# A nanobody against BB0238: design review

The nanobody covered a surface of BB0238 made of an exposed strand, one face of a helix and a loop bearing proline and aromatic residues. The site offered nonpolar patches, acidic side chains and backbone groups open to hydrogen bonding. All structures and effects on binding described here came from computation, not experiment.

Target sequence: GAMGAPKIEYIAQRERSKNQDKIIKFQFGKFARALISRNFDLFDSVIADKVNVMGQFESKNDFISTLSSASSKADADELEYLSVDDYYDLKSLKISKSNDTSFAVNVNAKKNDVTKNFPFWKERQTLIFTTEDDNNWFLSSIN

Starting nanobody: QVQLQESGGGLVQPGGSLRLSCAASGTISSLRLMGWYRQAPGKERELVASIFRNGFTNYAESVEGRFTISRDNVKNTLYLQMNSLKPEDTAMYYCRDFKSDSWGQGTQVTVSS

In silico complex, binder last:
Amino acid sequence: GAMGAPKIEYIAQRERSKNQDKIIKFQFGKFARALISRNFDLFDSVIADKVNVMGQFESKNDFISTLSSASSKADADELEYLSVDDYYDLKSLKISKSNDTSFAVNVNAKKNDVTKNFPFWKERQTLIFTTEDDNNWFLSSIN
Amino acid sequence: QVQLQESGGGLVQPGGSLRLSCAASGTISSLRLMGWYRQAPGKERELVASIFRNGFTNYAESVEGRFTISRDNVKNTLYLQMNSLKPEDTAMYYCRDFKSDSWGQGTQVTVSS
């Protein structure tokens, strides 16, 4: 009936929002792991074709090149010992919905031997993930 | 390809100032993100400051408040104004264009009494 329809839609919206939060957390984690591993394919799977970096649009390939080059000072043995927790304070992570196609991840970041050489690495970061198809979410902004 | 040439290094007393310049030539349309690095004897090369074409800047903690990075997009020149210099700032300073991963040959800064 009419009284059940609004309640059902509310429940469905809550479940979609929970699922989207999980997807965004997974995509953030993928980006963070790509930083550790310098894995081009992993970067490519999580970064949008254009990324707004500190207010300046960069192509995906230019952004990935910057990330890969900045992290090249750490050798393979040091990369093996690093984890996502060495890059980010995960307890500070907050996900918020900006609109139906855009989510923000706010998180405190850490300096380490790799990140000290990133030209955009700030103590507080906002990462925006967007979608064009409601299924695939990509990093489209980092501030 | 981008070619980078640094200048402006030298010997200066503690508390003094220097202004480094980095002239860029070649495929200059790629100059979207540039930076200054430094390398002291026995140390790894480290990022000192960076600047995007839109003017956003980032600084290493050790130089924040004392150094100012800037760029002139007409002259395709990157600058580093270095004030309140300390002996710890002694290093070879390098200019970098991130997109092309191009580096200059460096200019020596020595802070000594």
């Amino acid at each position: 009936g009419a009284m059940g329809a609004p309640k059902i839609e509310y429940i469905a919206q809550r479940e979609r929002s929970k699922n989207q939060d999980k997807i965004i957390k997974f995509q953030f984690g993928k980006f963070a792991r790509a930083l550790i591993s310098r894995n081009f394919d992993l970067f490519d799977s999580v970064i949008a074709d254009k990324v707004n970096v500190m207010g300046q649009f960069e192509s995906k390939n230019d952004f990935i090149s910057t990330l890969s080059s900045a992290s090249s000072k750490a050798d393979a043995d040091e990369l093996e010992y690093l984890s996502v927790d060495d890059y980010y304070d995960l307890k500070s992570l907050k996900i918020s919905k900006s609109n139906d196609t855009s989510f923000a991840v706010n998180v405190n970041a850490k300096k380490n031997d790799v990140t000290k050489n990133f030209p955009f690495w700030k103590e507080r970061q906002t990462l925006i993930f967007t979608t064009e198809d409601d299924n695939n979410w990509f990093l489209s902004s980092i501030n | 390809q981008v070619q980078l040439q640094e200048s402006g290094g030298g010997l200066v007393q503690p508390g003094g100032s220097l202004r480094l310049s980095c002239a860029a030539s070649g495929t200059i349309s790629s100059l979207r993100l540039m930076g200054w690095y430094r390398q002291a004897p026995g140390k790894e090369r480290e990022l000192v400051a960076s600047i995007f074409r839109n003017g956003f800047t980032n600084y290493a903690e050790s130089v924040e408040g004392r150094f100012t990075i800037s760029r002139d997009n007409v002259k395709n020149t990157l600058y580093l104004q270095m004030n309140s210099l300390k002996p710890e700032d002694t290093a070879m300073y390098y200019c970098r264009d991130f997109k092309s991963d191009s580096w200059g040959q460096g200019t020596q800064v020595t802070v000594s009494s």

Numbering runs sequentially along each chain, without an antibody scheme. Initially, the binder's CDR1 and CDR2 bridged the target's strand around Gln56 and its loop around Pro119, while CDR3 reached the helix at Asp62. Each step mutated the parent sequence, the best design up to that point. Mutated residues always belong to the binder, and their contact partners to the target.

## Step 1: Arg32 to Leu, Phe52 to Leu

Arg32 in CDR1 formed a salt bridge with Glu58 and hydrogen bonds with Gln56 and the Phe57 backbone. Phe52 in CDR2 lay against Val53, Met54, Gln56 and Phe120. With leucine at both positions, predicted binding was reduced. No reliable complex emerged, and neither mutation could be blamed individually.

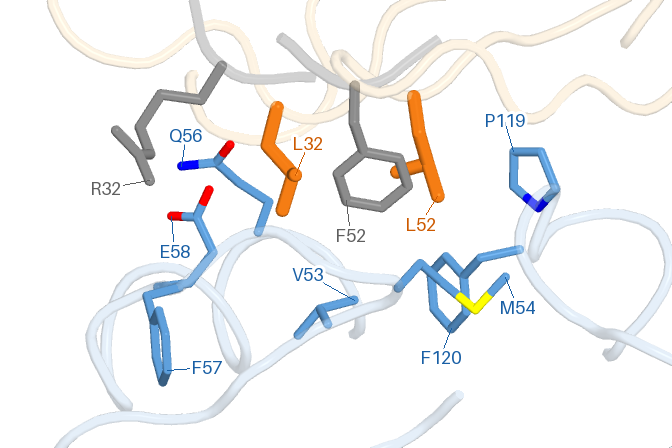
Arg32 to Leu and Phe52 to Leu, with old side chains gray, new ones orange and target residues, including Gln56, Glu58 and Phe120, blue. Each close-up shows one of several predicted models, with close polar atoms joined by dashes; some don't hold up in repeat predictions, and the text doesn't count them.

## Step 2: Asn58 to Asp, Arg96 to Lys

Asn58 in CDR2 rested on Pro119, and Arg96 in CDR3 grazed Ser69. The pair was computed to be unfavorable. Its binding mode was uncertain, but a carboxylate beside the nonpolar proline may have been costly to desolvate.

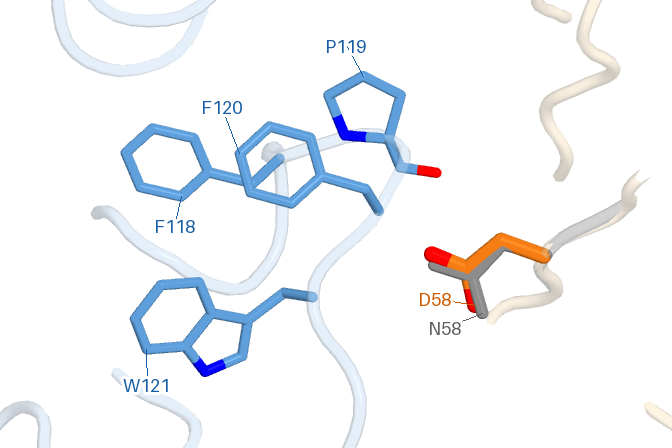
Asn58 to Asp, overlaid on the parent's pose, beside target Phe118 through Trp121.

## Step 3: Arg32 to Leu, Leu33 to Val

Both mutations fell in CDR1, where Arg32 paired with Glu58 and Leu33 touched Pro119. Together they were predicted to diminish binding. The model could not place the variant reliably; the shorter valine perhaps fell short of the proline.

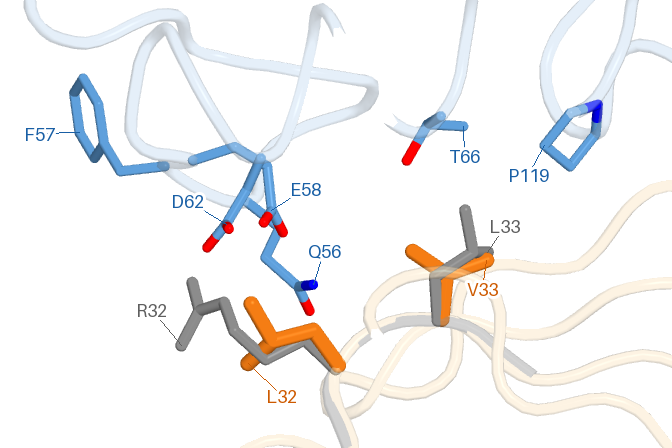
Arg32 to Leu and Leu33 to Val, superimposed on the parent's pose, near target Glu58 and Pro119.

## Step 4: Phe98 to Val, Asp101 to Thr

In CDR3, Phe98 leaned on Pro119 and Asp101 only brushed Ser69. Predicted binding was reduced, with no dependable structure. Losing the broad aromatic surface was a plausible cause, though it was not tested alone.

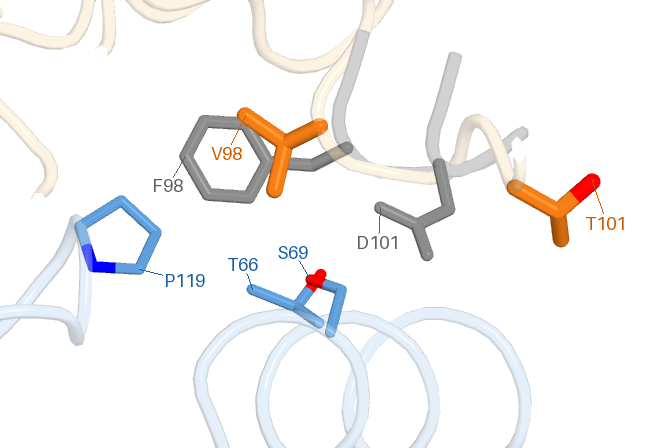
Phe98 to Val and Asp101 to Thr, with target Thr66, Ser69 and Pro119.

## Step 5: Arg53 to Leu, Phe56 to Tyr

In CDR2, Arg53 hydrogen-bonded to Gln56 through its backbone, and Phe56 packed against Met54 and Lys122. Predicted binding was greatly improved, and this variant became the parent sequence.

Leu53 kept the backbone bond, which needs no arginine side chain. Tyr56 retained both packing partners and added Phe120. The hydroxyl-bearing ring may have suited this partly polar patch, and shedding an unpaired charge may also have helped, but the contributions were not separated.

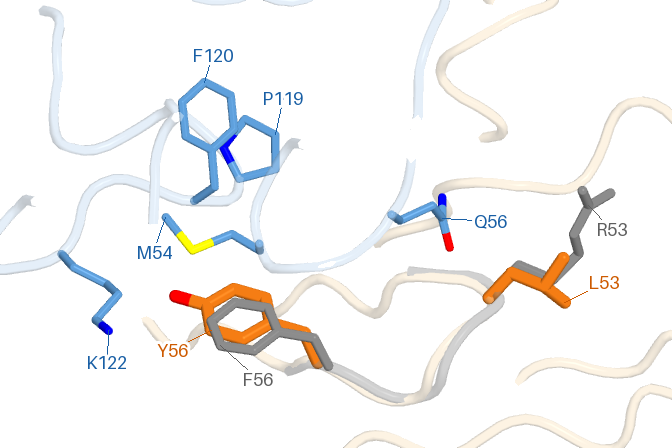
Arg53 to Leu and Phe56 to Tyr, with target Met54, Gln56, Phe120 and Lys122.

## Step 6: Leu33 to Arg, Lys99 to Tyr

Leu33 contacted Pro119, while Lys99 in CDR3 made a salt bridge with Asp62. These mutations were computed to be strongly unfavorable. No trustworthy pose resulted, possibly because they put a charge at a nonpolar contact while removing an ion pair.

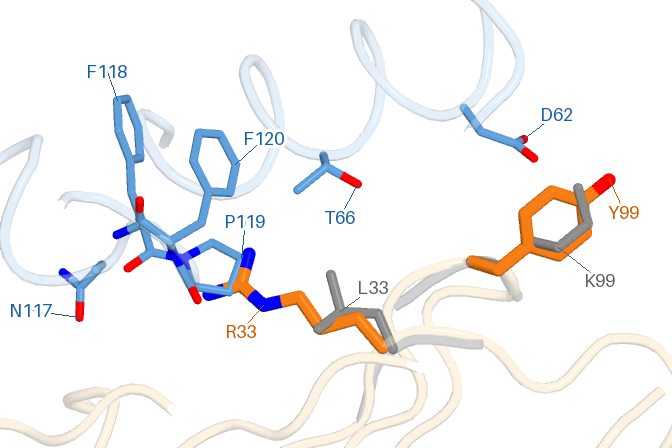
Leu33 to Arg and Lys99 to Tyr, overlaid on the parent's pose, near target Asp62 and Pro119.

## Step 7: Arg32 to Thr, Lys99 to Val

Arg32 and Lys99 supplied the salt bridges to Glu58 and Asp62, respectively. Replacing both was predicted to diminish binding.

Thr32 hydrogen-bonded to Glu58, and Val99 lay against Asp62. Binder Phe98 gained contacts with Thr66 and Ser69, Arg96 traded its Ser69 hydrogen bond for packing, and Asn58 lost its bond to the Phe118 backbone. The new neutral contacts probably did not repay the loss of both charges facing this acidic patch.

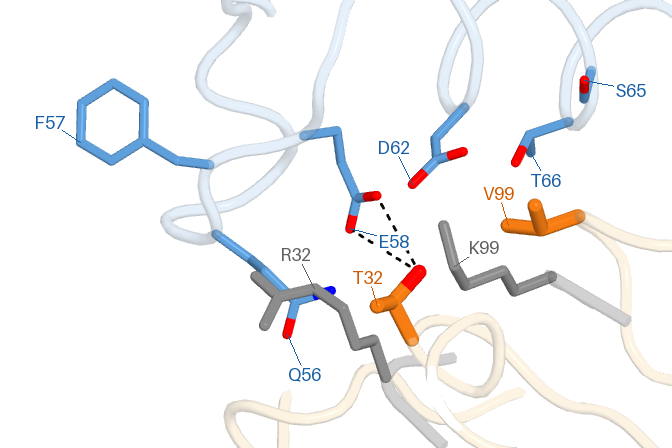
Arg32 to Thr and Lys99 to Val, with target Gln56, Glu58 and Asp62.

## Step 8: Ile28 to Thr, Phe52 to Leu

Ile28 in CDR1 had no persistent target contact, whereas Phe52 touched Val53, Gln56 and Phe120. Predicted binding was sharply reduced, and the complex was unresolved. This second setback involving Leu52 suggested that the flat ring mattered, although another mutation accompanied it each time.

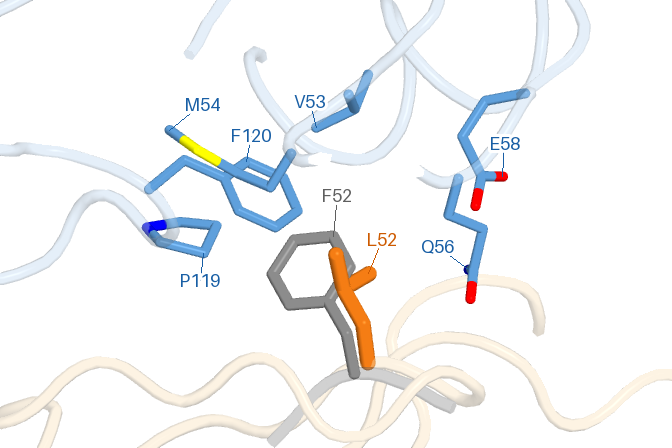
Phe52 to Leu among target Val53, Met54, Gln56 and Phe120.

## Step 9: Arg32 to Phe, Tyr56 to Phe

Arg32 engaged the strand from Gln56 to Glu58, and Tyr56 covered Met54, Phe120 and Lys122. The two phenylalanines were computed to be highly unfavorable.

Phe32 packed against Gln56 and Glu58 without arginine's polar bonds. Phe56 kept only Met54, while binder Asn54 gained contact with Gln56. Thinner packing on the target loop may have compounded the changes along the strand.

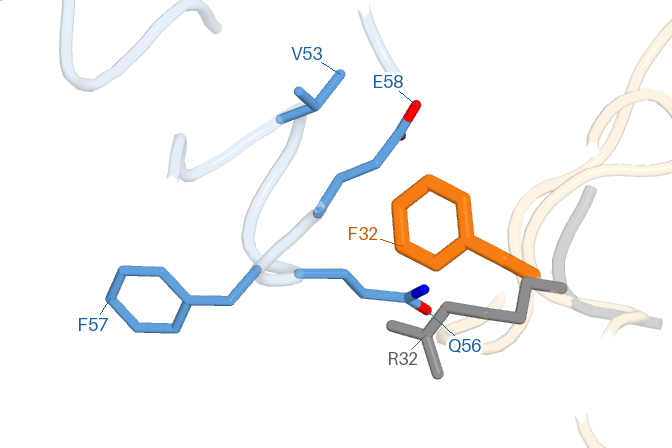
Arg32 to Phe beside target Val53, Gln56, Phe57 and Glu58.

## Step 10: Ser50 to Tyr, Arg96 to Ser

Ser50 in CDR2 nestled against Pro119 and hydrogen-bonded to its backbone; Arg96 bonded to Ser69. The mutations were predicted to diminish binding severely. No convincing arrangement was found, and tyrosine was probably too large for serine's close approach to the loop.

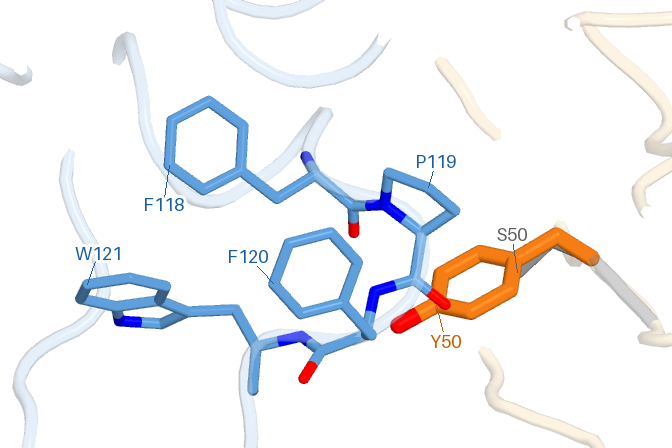
Ser50 to Tyr, laid onto the parent's pose, beside target Phe118 through Trp121.

## Step 11: Ser50 to Phe, Tyr56 to Pro

Both residues faced the target loop, Ser50 at Pro119 and Tyr56 at Phe120 and Lys122. Predicted binding was greatly reduced, leaving no reliable pose. Phenylalanine added bulk without serine's hydroxyl, and proline removed an aromatic ring and may have distorted CDR2.

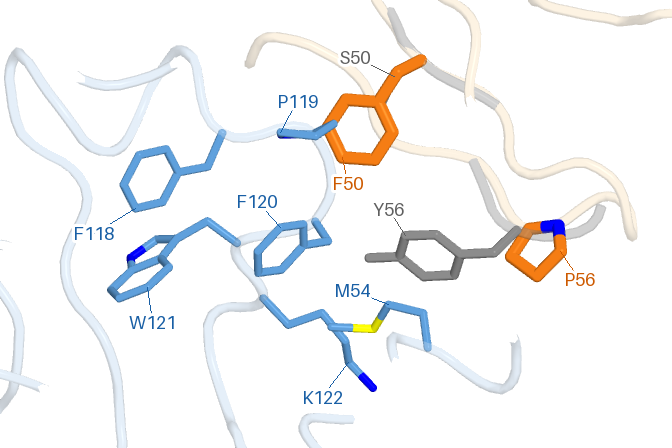
Ser50 to Phe and Tyr56 to Pro, overlaid on the parent's pose, near target Met54, Pro119 and Lys122.

## Step 12: Leu33 to Ser, Asn58 to Trp

Leu33 and Asn58 both touched Pro119, and Asn58 also bonded to the Phe118 backbone. This combination was computed to be very unfavorable. Its contacts could not be established, but serine likely offered too little nonpolar surface, and tryptophan may have crowded the loop.

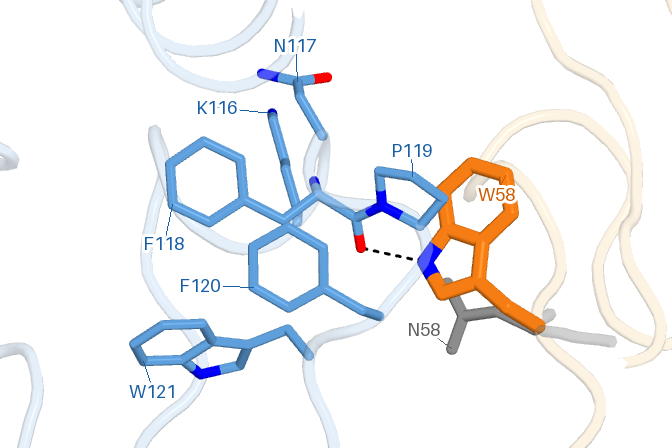
Asn58 to Trp along target Lys116 through Trp121.

## Step 13: Tyr56 to Ile, Phe98 to Arg

Tyr56 lay across Met54, Phe120 and Lys122, and Phe98 met Pro119. Replacing both rings was predicted to diminish binding markedly. The variant had no settled placement, perhaps because neither a branched nor a charged side chain could reproduce the aromatic packing.

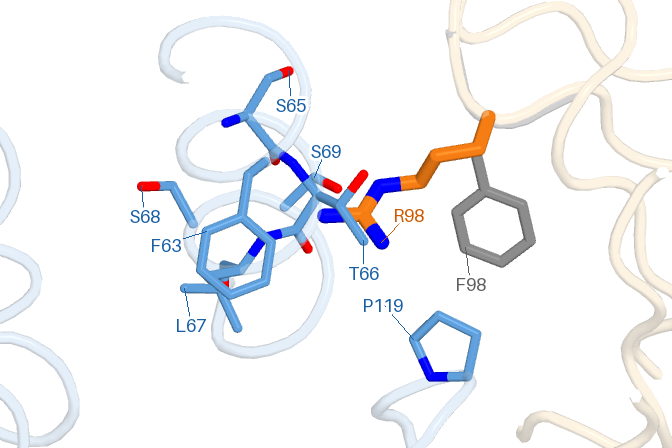
Phe98 to Arg, superimposed on the parent's pose, near target Thr66, Ser69 and Pro119.

## Step 14: Arg32 to Gly, Leu53 to Gly

Both residues bonded to Gln56 through their backbones, and Arg32 also engaged Phe57 and Glu58. With two glycines, predicted binding was heavily reduced and the pose was uncertain. Glycine can still make backbone bonds, but its flexibility may have loosened the loops presenting them.

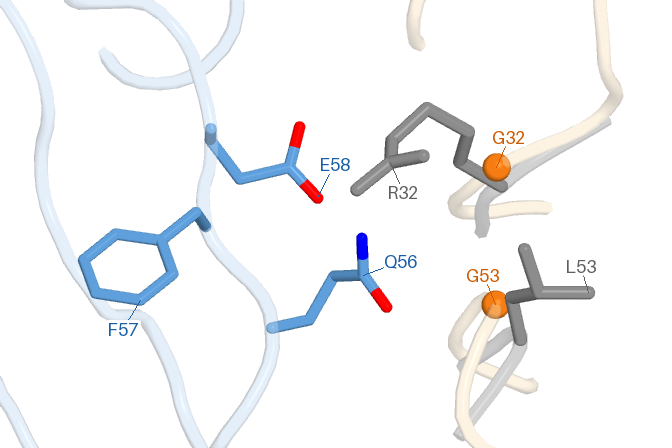
Arg32 to Gly and Leu53 to Gly, with target Gln56, Phe57 and Glu58.

## Step 15: Ser30 to Asn, Arg32 to Leu

Ser30 in CDR1 made no lasting target contact, while Arg32 held Gln56, Phe57 and Glu58. The pair was predicted to boost binding and was carried forward into the parent sequence.

The pose shifted. Asn30 packed against Gln56 and hydrogen-bonded to Glu58, and Leu32 settled on Val53 and Glu58. Binder Leu33 gained Thr66 and Phe120, and Leu53 now packed against Gln56. In exchange, Phe52 left Val53 and Gln56, and framework Leu47 lost its backbone bond to Asn117.

Leu32 had appeared in the unfavorable steps 1 and 3, so context apparently mattered. Here Leu33 and Phe52 were intact, the step 5 mutations were present, and Asn30 may have taken over arginine's polar role.

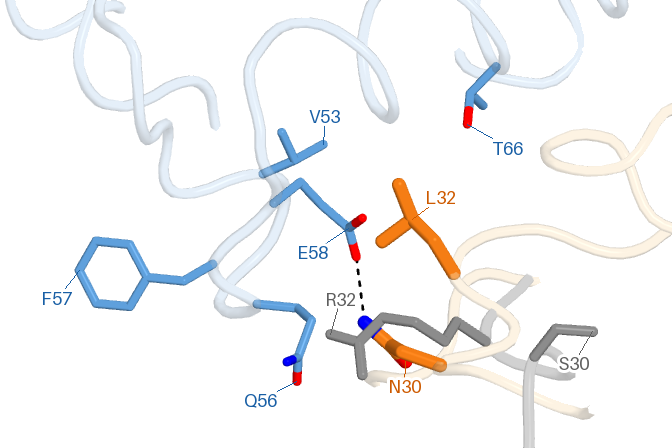
Ser30 to Asn and Arg32 to Leu, with target Val53, Gln56, Glu58 and Thr66.

## Step 16: Ser50 to Ala, Phe98 to Lys

Ser50 still bonded to the Pro119 backbone. Phe98 now touched Ala70 and Pro119, its backbone bonding to Ser69. The mutations were computed to be strongly unfavorable, with no credible complex. The missing hydroxyl, a charge between nonpolar residues, or both could have been responsible.

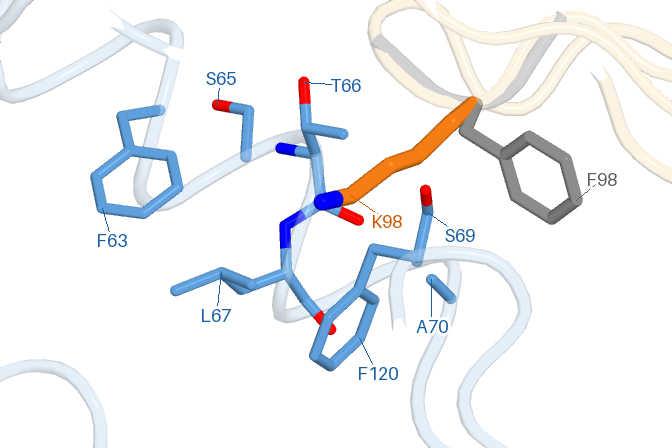
Phe98 to Lys, overlaid on the parent's pose, near target Thr66, Ser69 and Ala70.

## Step 17: Asn54 to Asp, Phe98 to Gly

Asn54 in CDR2 touched Met54 and hydrogen-bonded to its backbone, while Phe98 spanned Ala70 and Pro119. Predicted binding was steeply reduced. No dependable model resulted, but aspartate lacks asparagine's side-chain hydrogen-bond donor, and glycine probably left a gap between helix and loop.

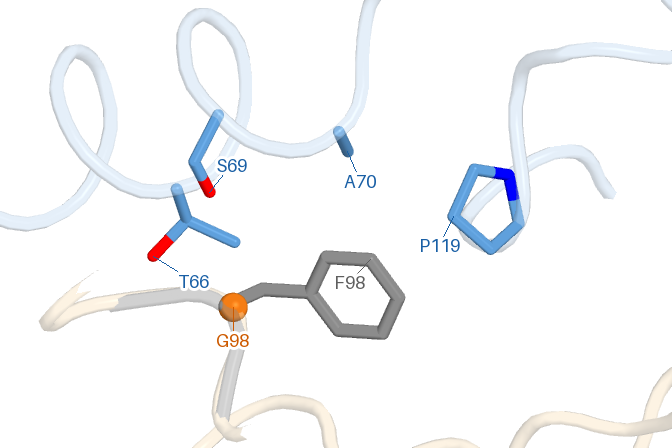
Phe98 to Gly, laid onto the parent's pose, near target Ser69, Ala70 and Pro119.

## Step 18: Asn30 to Val, Phe98 to Tyr

Asn30 contacted Gln56 and Glu58, and Phe98 met Ser69, Ala70 and Pro119. This pair was predicted to diminish binding greatly, and its geometry remained unclear. Valine could not supply the side-chain bond to Glu58, and tyrosine's hydroxyl may have fitted poorly in a nonpolar spot.

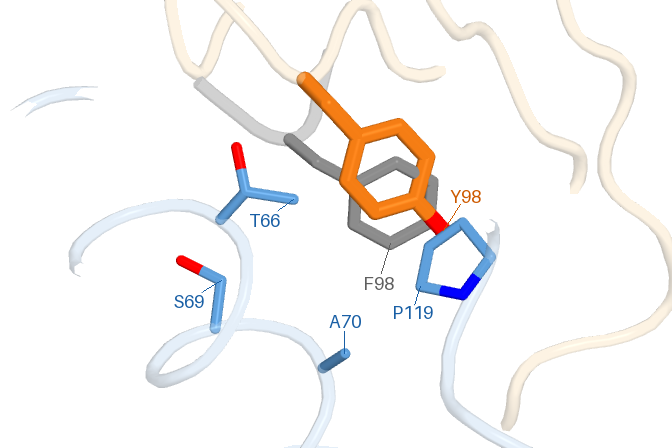
Phe98 to Tyr, with target Thr66, Ser69, Ala70 and Pro119.

## The resulting design

The best design came from step 15 and carried Ser30 to Asn, Arg32 to Leu, Arg53 to Leu and Phe56 to Tyr. Its predicted binding was greatly improved over the start, and its interface was modelled with confidence.

Final nanobody: QVQLQESGGGLVQPGGSLRLSCAASGTISNLLLMGWYRQAPGKERELVASIFLNGYTNYAESVEGRFTISRDNVKNTLYLQMNSLKPEDTAMYYCRDFKSDSWGQGTQVTVSS

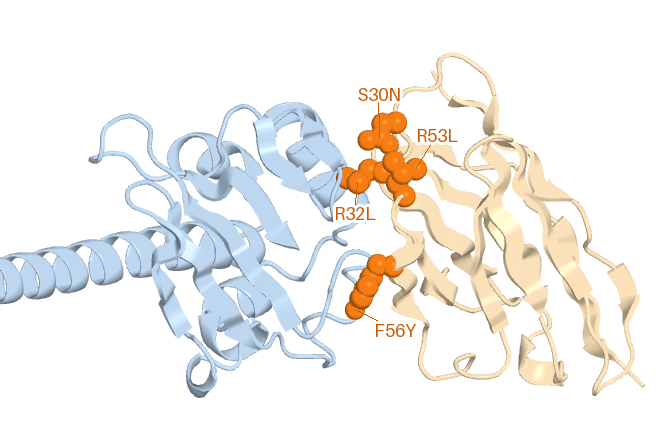
The final complex, with the target pale blue, the binder pale orange and side chains that differ from the start as orange spheres.

## What BB0238 wanted from a binder

Because mutations came in pairs, preferences at single positions remain inferences. The predictions favored surrounding target Pro119 and Phe120 with nonpolar binder residues: Leu33, Leu47, Phe52 and Phe98. Compact polar Ser50 and Asn58 bonded to that loop's backbone. Around target Met54, they favored an amide at binder position 54 and tyrosine at 56.

Along the target strand, the best computed arrangement combined a hydrogen-bonding Asn30 with leucines at 32 and 53. Binder Lys99 supplied a positive charge for target Glu58 and Asp62, and Arg96 bonded to Ser69.

The predictions argued against variants with bulky rings at binder positions 50 or 58, charged or smaller residues at 33, aspartate at 54 or 58, glycines in the contact loops or a neutral residue at 99. They also disfavored every variant that lost an aromatic ring at 52 or 56 or replaced Phe98, even with tyrosine.